# Substitutions in a minibinder against dTDP-4-dehydrorhamnose 3,5-epimerase

A tyrosine on a β-strand marks this site on dTDP-4-dehydrorhamnose 3,5-epimerase from Actinomycetota, offering its backbone to a strand of a 63-residue minibinder and its ring to a helix. All structures and outcomes here come from computed models of the interface, not from measurements of binding.

Target sequence: MNCSVSSAGVLRGLHFAQLPPSQAKYVTCVSGSVFDVVVDIREGSPTFGRWDSVLLDDQDRRTIYVSEGLAHGFLALQDNSTVMYLCSAEYNPQREHTICATDPTLAVDWPLVDGAAPSLSDRDAAAPSFEDVRASGLLPRWEQTQRFIGEMRGT

Starting binder: MRKEYELKKEGKYATVLGTLEDLIEKAKKENYLIVIVETKDEEEIKEVIELAEENGLAVIIIR

Structure prediction before any mutation:
């Protein structure tokens, strides 16, 4: 049960967890609005390297469930944007990683607030590129993700 | 239960008329990353999350 309060223009992410264990997230915006992004970073996936987005705000009652093996981030579009999220596994900082949210290979089209550069935490600002993370062997593999999900469901 | 569902890929929406299984199957076949379900039914919410998780998809739930 995590809560994040962000000023307009704050960019968080992109975050993912190594397999195994991996982490799924249930994300909602309880106040304000965010541009919420998922990125498929699973090597071997048919949608590897692709991203998509959803607007989460306090009026449309939207929630996004981010499956295991996807990377997640968001850009706060209003001051005091409040995001709550639940994770399927307890936080493990040794196995949670960050990819540069403005990575040119992933090319997420962040709708920057007033054309201004986003505000990032020191850790998010220092995050390695997508290519560096891939080269380090940290990215989930599609086949491993599918086996992990099958094992969790007892199949 | 047959319903109208949506899929999202690269900012574009597609409609699926059918079951949740039909929705998931189409998303997999056509490489959609996000499925969209409008429902207040807690059992349907649980089912769609389970199917999406099994198939590596994100789900937008509109309550």

The binder's fourth strand pairs with that tyrosine, Tyr65, and with target Thr63. Its second helix meets target Tyr26, Tyr65 and Arg153, while its first strand runs beside target Asp52. Binder Leu33 and Ile34 cover target Val38. Each round alters the best design so far and is compared with it.

## The second helix and the following loop

Round 1 tests E54Y+I61T, and the predicted effect is neutral. Binder Tyr54 keeps the backbone hydrogen bond to target Gln146 but exchanges packing against target Arg153 for contact with Thr155. Binder Thr61 loses the backbone pairing that isoleucine makes with target Thr63. The changes may offset each other, but neither is tested alone, and neither is kept.

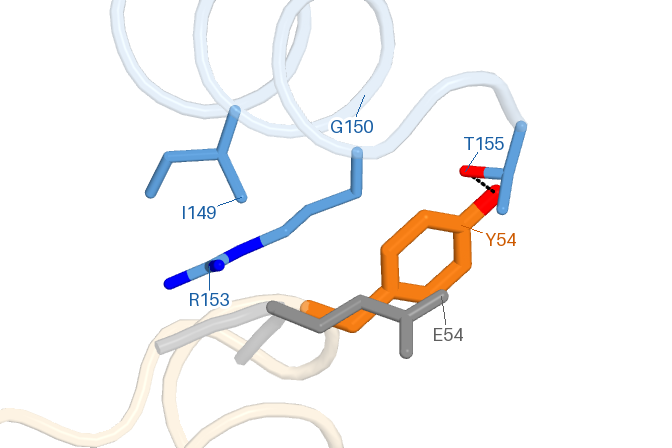
E54Y near target Ile149, Arg153 and Thr155, with the old side chain in gray, the new one in orange and target residues in blue. Only one of the repeated predictions is pictured each time, with dashes for its possible hydrogen bonds; the text goes by what most predictions agree on, which may be fewer bonds.

G56Q, in round 2, leaves the prediction essentially unchanged. Glutamine preserves the backbone hydrogen bond to target Arg42, adds hydrogen bonds to Arg42 and Thr145, and lies against the target's Trp142 and Ile149. The bond from binder Glu54 to target Gln146 disappears. A larger contact surface brings no evident benefit here, and glycine stays.

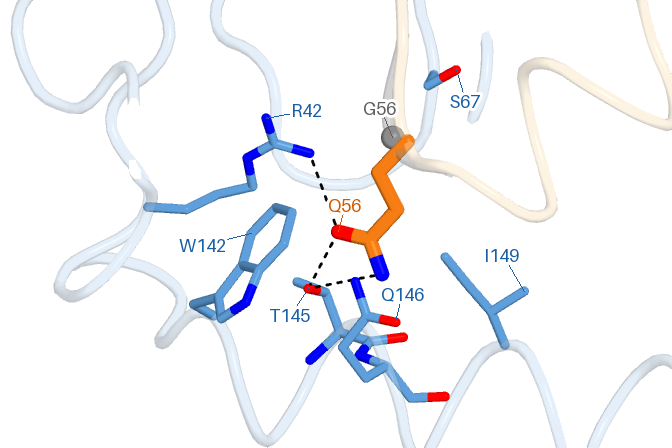
G56Q with target Arg42, Trp142, Thr145 and Ile149.

## The surface around target Asp52

Round 3 introduces I34N, with no appreciable predicted change. Binder Ile34 rests against target Val38 and Asp52, whereas asparagine hydrogen-bonds to Asp52. Binder Lys9 and Glu10 meanwhile lose their backbone bonds to that aspartate. The exchange appears roughly even, so isoleucine is retained.

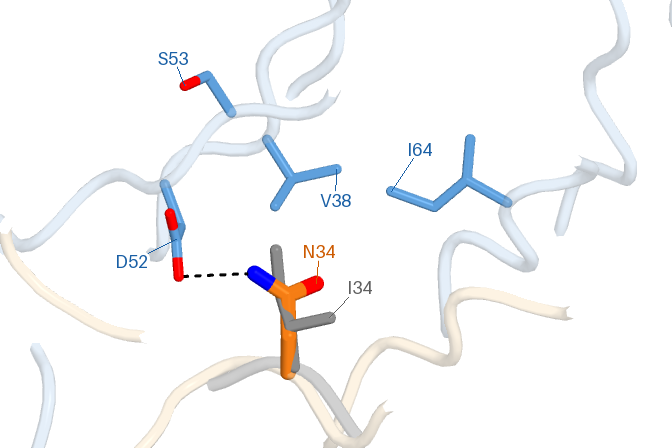
I34N beside target Val38, Asp52 and Ile64.

For K8H+E50Q in round 4, the predicted effect is again neutral. Binder His8 replaces lysine's salt bridge to target Asp52 with a hydrogen bond and reaches target Val54. Binder Gln50 gives up glutamate's packing and salt bridge with target Arg153. Neither ion pair seems indispensable in this combination, which is not carried forward.

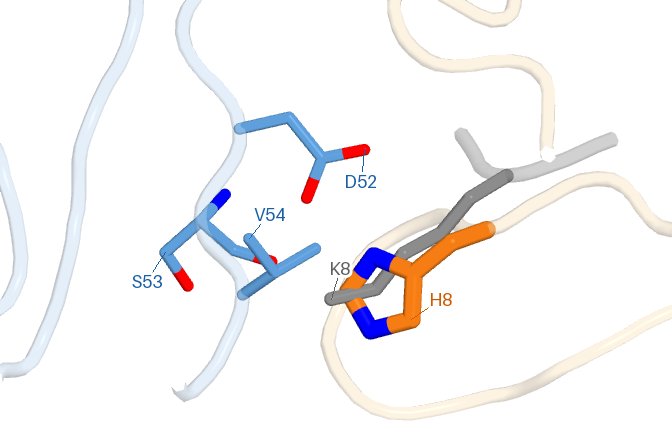
K8H with target Asp52, Ser53 and Val54.

E10F+R63L produces neither a predicted gain nor a loss in round 5. Binder Phe10 trades the salt bridge to target Arg50 for packing against Trp51, while keeping its backbone bond to Asp52. Binder residue 63 only grazes the target as either arginine or leucine. Aromatic contact may compensate for the lost charge pair, and the starting design stands.

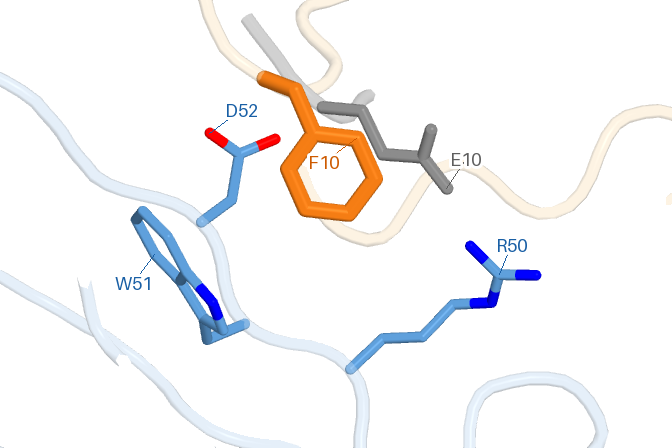
E10F alongside target Arg50, Trp51 and Asp52.

## The fourth strand and its entry loop

In round 6, G56A leaves the prediction level. Alanine touches target Arg42 in place of glycine's backbone hydrogen bond, and binder Leu33 shifts its contacts from target Val38 and Leu70 to Arg50. The loop apparently accommodates a methyl group without profiting from it, and the substitution is set aside.

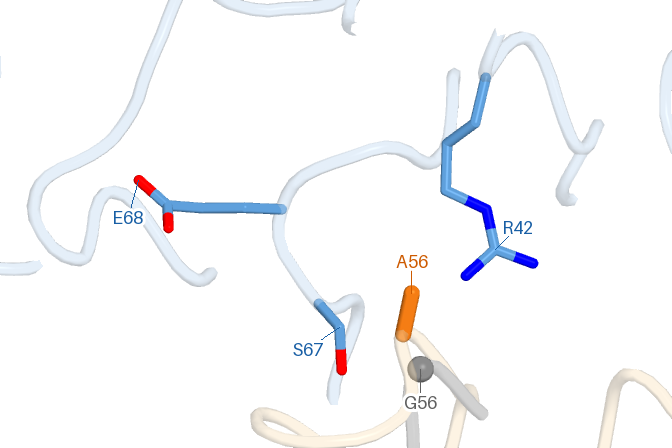
G56A near target Arg42, Ser67 and Glu68.

Round 7 tests V59A and yields a large predicted gain. Both residues pair through the backbone with target Tyr65, so the direct contact does not explain the difference. Elsewhere, binder Ala52 gains a backbone hydrogen bond to target Ser67, and binder Leu33 reaches target Asp40. One interpretation is that removing valine's branches lets the binder's helix and strand settle more snugly against the target. This variant becomes the best design so far.

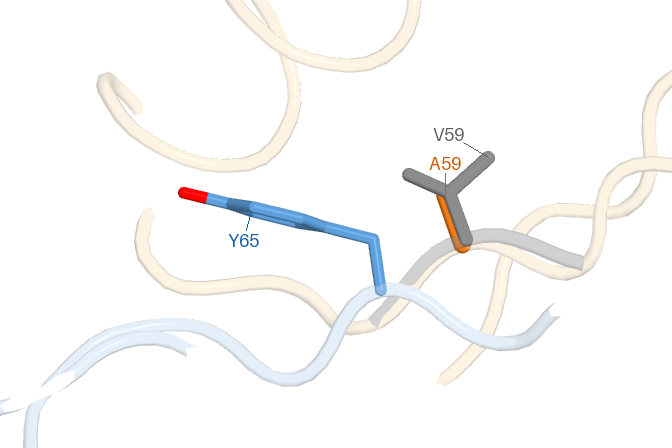
V59A next to target Tyr65.

## The loop facing target Arg50

With E10N in round 8, the predicted effect is positive. Binder Glu10 forms a salt bridge with target Arg50 and a backbone bond to Asp52, whereas asparagine merely brushes Asp52. Binder Lys9 also loses its bond to that residue. These contacts do not account for the gain. Asparagine's readiness to adopt turn conformations may help, since phenylalanine also removes the charge yet brings no gain in its paired test. Asn10 is carried forward with Ala59.

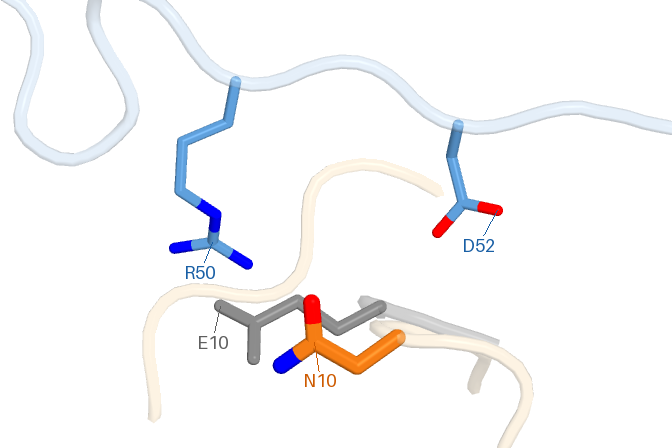
E10N with target Arg50 and Asp52.

## The surface around target Ser67 and Glu68

L57H+A58G, in round 9, brings a large predicted loss. Binder His57 lacks the backbone hydrogen bond that leucine makes to target Ser67, and binder Gly58 lacks the methyl group that sits against target Val38 and Ile64. Glycine could also loosen the start of the pairing strand. Either substitution may be responsible, and both are discarded.

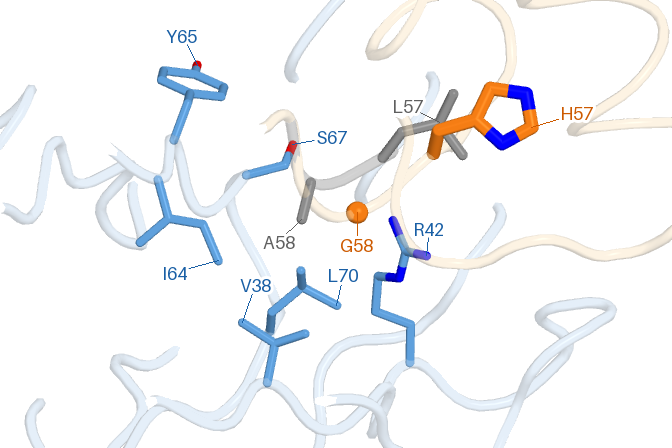
L57H+A58G among target Val38, Ile64, Tyr65 and Ser67.

Round 10 makes E53F, whose predicted effect is strongly negative. In the best design so far, binder Glu53 lies against target Tyr65, Glu68 and Ile149 and forms a salt bridge with Arg153. Phenylalanine reaches target Phe148 and Met152 but abandons Tyr65 and Arg153. The added hydrophobic contact and the relief of repulsion from target Glu68 apparently cannot repay those losses, so glutamate remains.

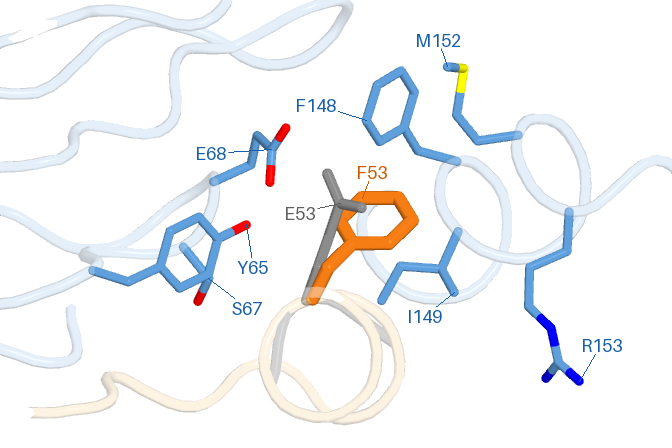
E53F with target Tyr65, Glu68, Phe148, Met152 and Arg153.

## The second strand and the loop beside target Arg42

The prediction holds steady for Y13E in round 11. Neither tyrosine nor glutamate at this second-strand position makes lasting contact with the target, which probably explains the tolerance of so different a side chain. Binder Lys9 regains its backbone bond to target Asp52 without evident benefit. The substitution is not kept.

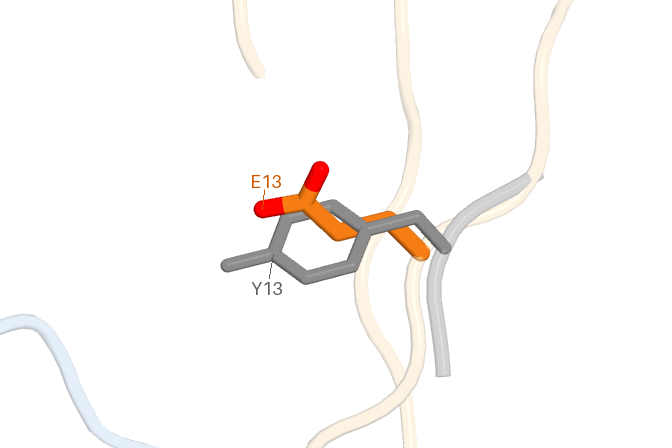
Y13E, with no target residue near enough to be drawn.

A large predicted loss follows in the next comparison only after its substitution is made.

G56D, in round 12, causes a large predicted loss. Aspartate keeps the backbone bond to target Arg42, adds a salt bridge to it and hydrogen-bonds to target Gln146, all seemingly favorable. However, binder Leu33 loses contact with target Asp40, and binder Asn31 loses its backbone bond to target Arg50. Because glutamine and alanine are tolerated here in the starting design, charge is a likelier cause than size, perhaps through the proximity of target Glu68. Glycine is retained.

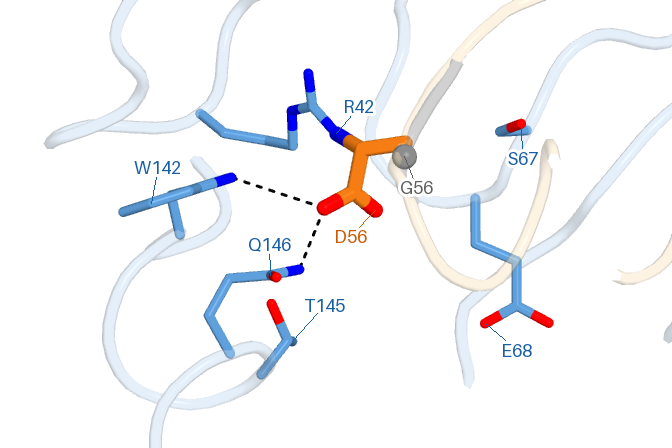
G56D near target Arg42, Glu68, Trp142 and Gln146.

## The patch around target Val38 and Thr47

Round 13 combines E6R+I34V for a predicted gain. Binder residue 6 has no stable target contact before or after. Binder Val34 still meets target Asp52 but no longer reaches Val38, and binder Leu33 also leaves Val38. The contacts offer no clear explanation. A smaller side chain may ease the fit, or the charge reversal may act at a distance, but neither is isolated. Both substitutions join the best design so far.

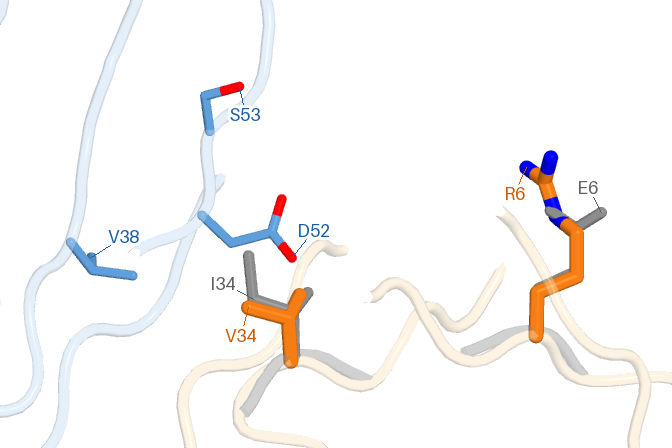
E6R+I34V with target Val38, Asp52 and Ser53.

For Y32Q in round 14, the predicted effect is negative. Binder Tyr32 only skims target Thr47, and glutamine makes similarly faint contact with Thr47 and Arg50. So little changes at the interface that the cause is unclear, although the ring may support the binder's own loop. Tyrosine stays.

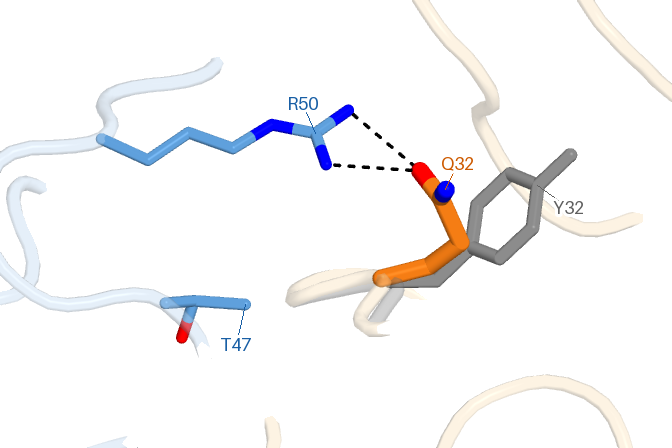
Y32Q beside target Thr47 and Arg50.

L33P results in a large predicted loss in round 15. Binder Leu33 spans target Asp40, Thr47 and Leu70, while proline reaches only Thr47. The salt bridge from binder Glu53 to target Arg153 also disappears. Proline's short reach and constrained backbone plausibly disturb both the local packing and the seating of the binder, and it is not adopted.

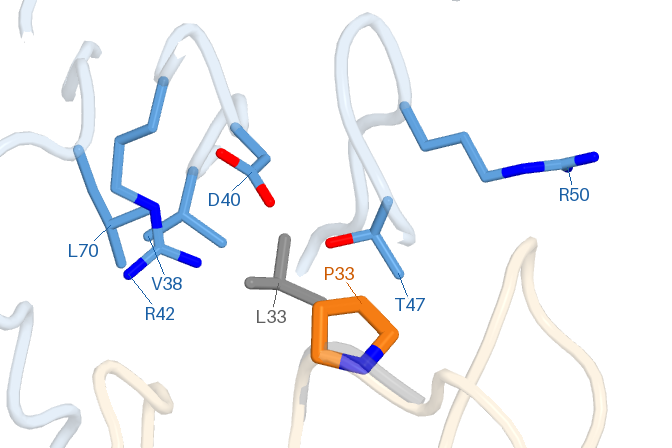
L33P among target Val38, Asp40, Thr47 and Leu70.

## The strand pairing at target Tyr65

Round 16 tests A59Y, and the predicted effect is strongly negative. Binder Tyr59 maintains the backbone pairing with target Tyr65 and adds side-chain contact with it. However, binder Ala52 loses its contact with Tyr65, and binder Glu53 its packing against target Glu68. The ring probably wedges the helix away, consistent with alanine also outranking valine here. Alanine is kept.

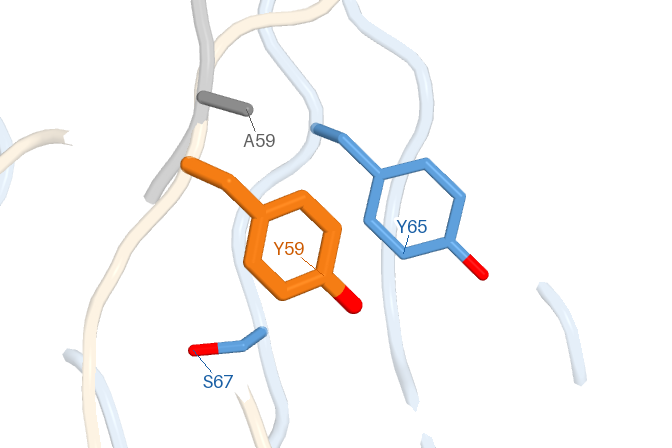
A59Y with target Tyr65 and Ser67.

## The whole interface

The best design overall carries E6R+E10N+I34V+V59A. It shows a large predicted gain over the start, and its interface is modelled with confidence.

Final binder: MRKEYRLKKNGKYATVLGTLEDLIEKAKKENYLVVIVETKDEEEIKEVIELAEENGLAAIIIR

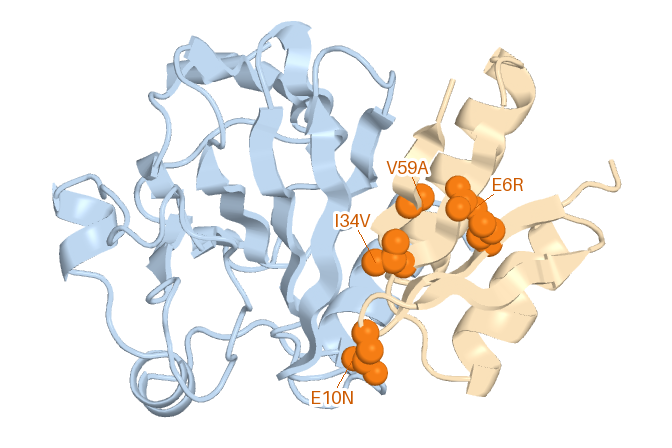
The final complex, with the target in pale blue, the binder in pale orange and the side chains that differ from the start as orange spheres.

The predictions favor a binder strand whose backbone pairs through positions 59, 61 and 63 with target Tyr65, Thr63 and Arg61. Position 59 does best with a small side chain, alanine, which appears to leave room for binder Ile49, Ala52 and Glu53 around target Tyr65. Nonpolar binder Ile60 covers target Val54 and Ile64, and binder Ile61 meets target Tyr26.

Around this core, the models prefer glutamate at binder position 53, paired with target Arg153, and leucine at 33, reaching target Asp40 and Leu70. They also favor binder Asn10, Tyr32 and the combination of Arg6 with Val34, for reasons the contacts leave open. Binder Lys8 pairs with target Asp52, although histidine is tolerated in a paired substitution, and position 56 accepts glycine, alanine or glutamine.

The predictions argue against bulk at binder position 59, phenylalanine at 53, aspartate at 56, proline at 33 and L57H+A58G. Several of these add local contacts yet rank far lower, so a new contact is best judged together with those it displaces.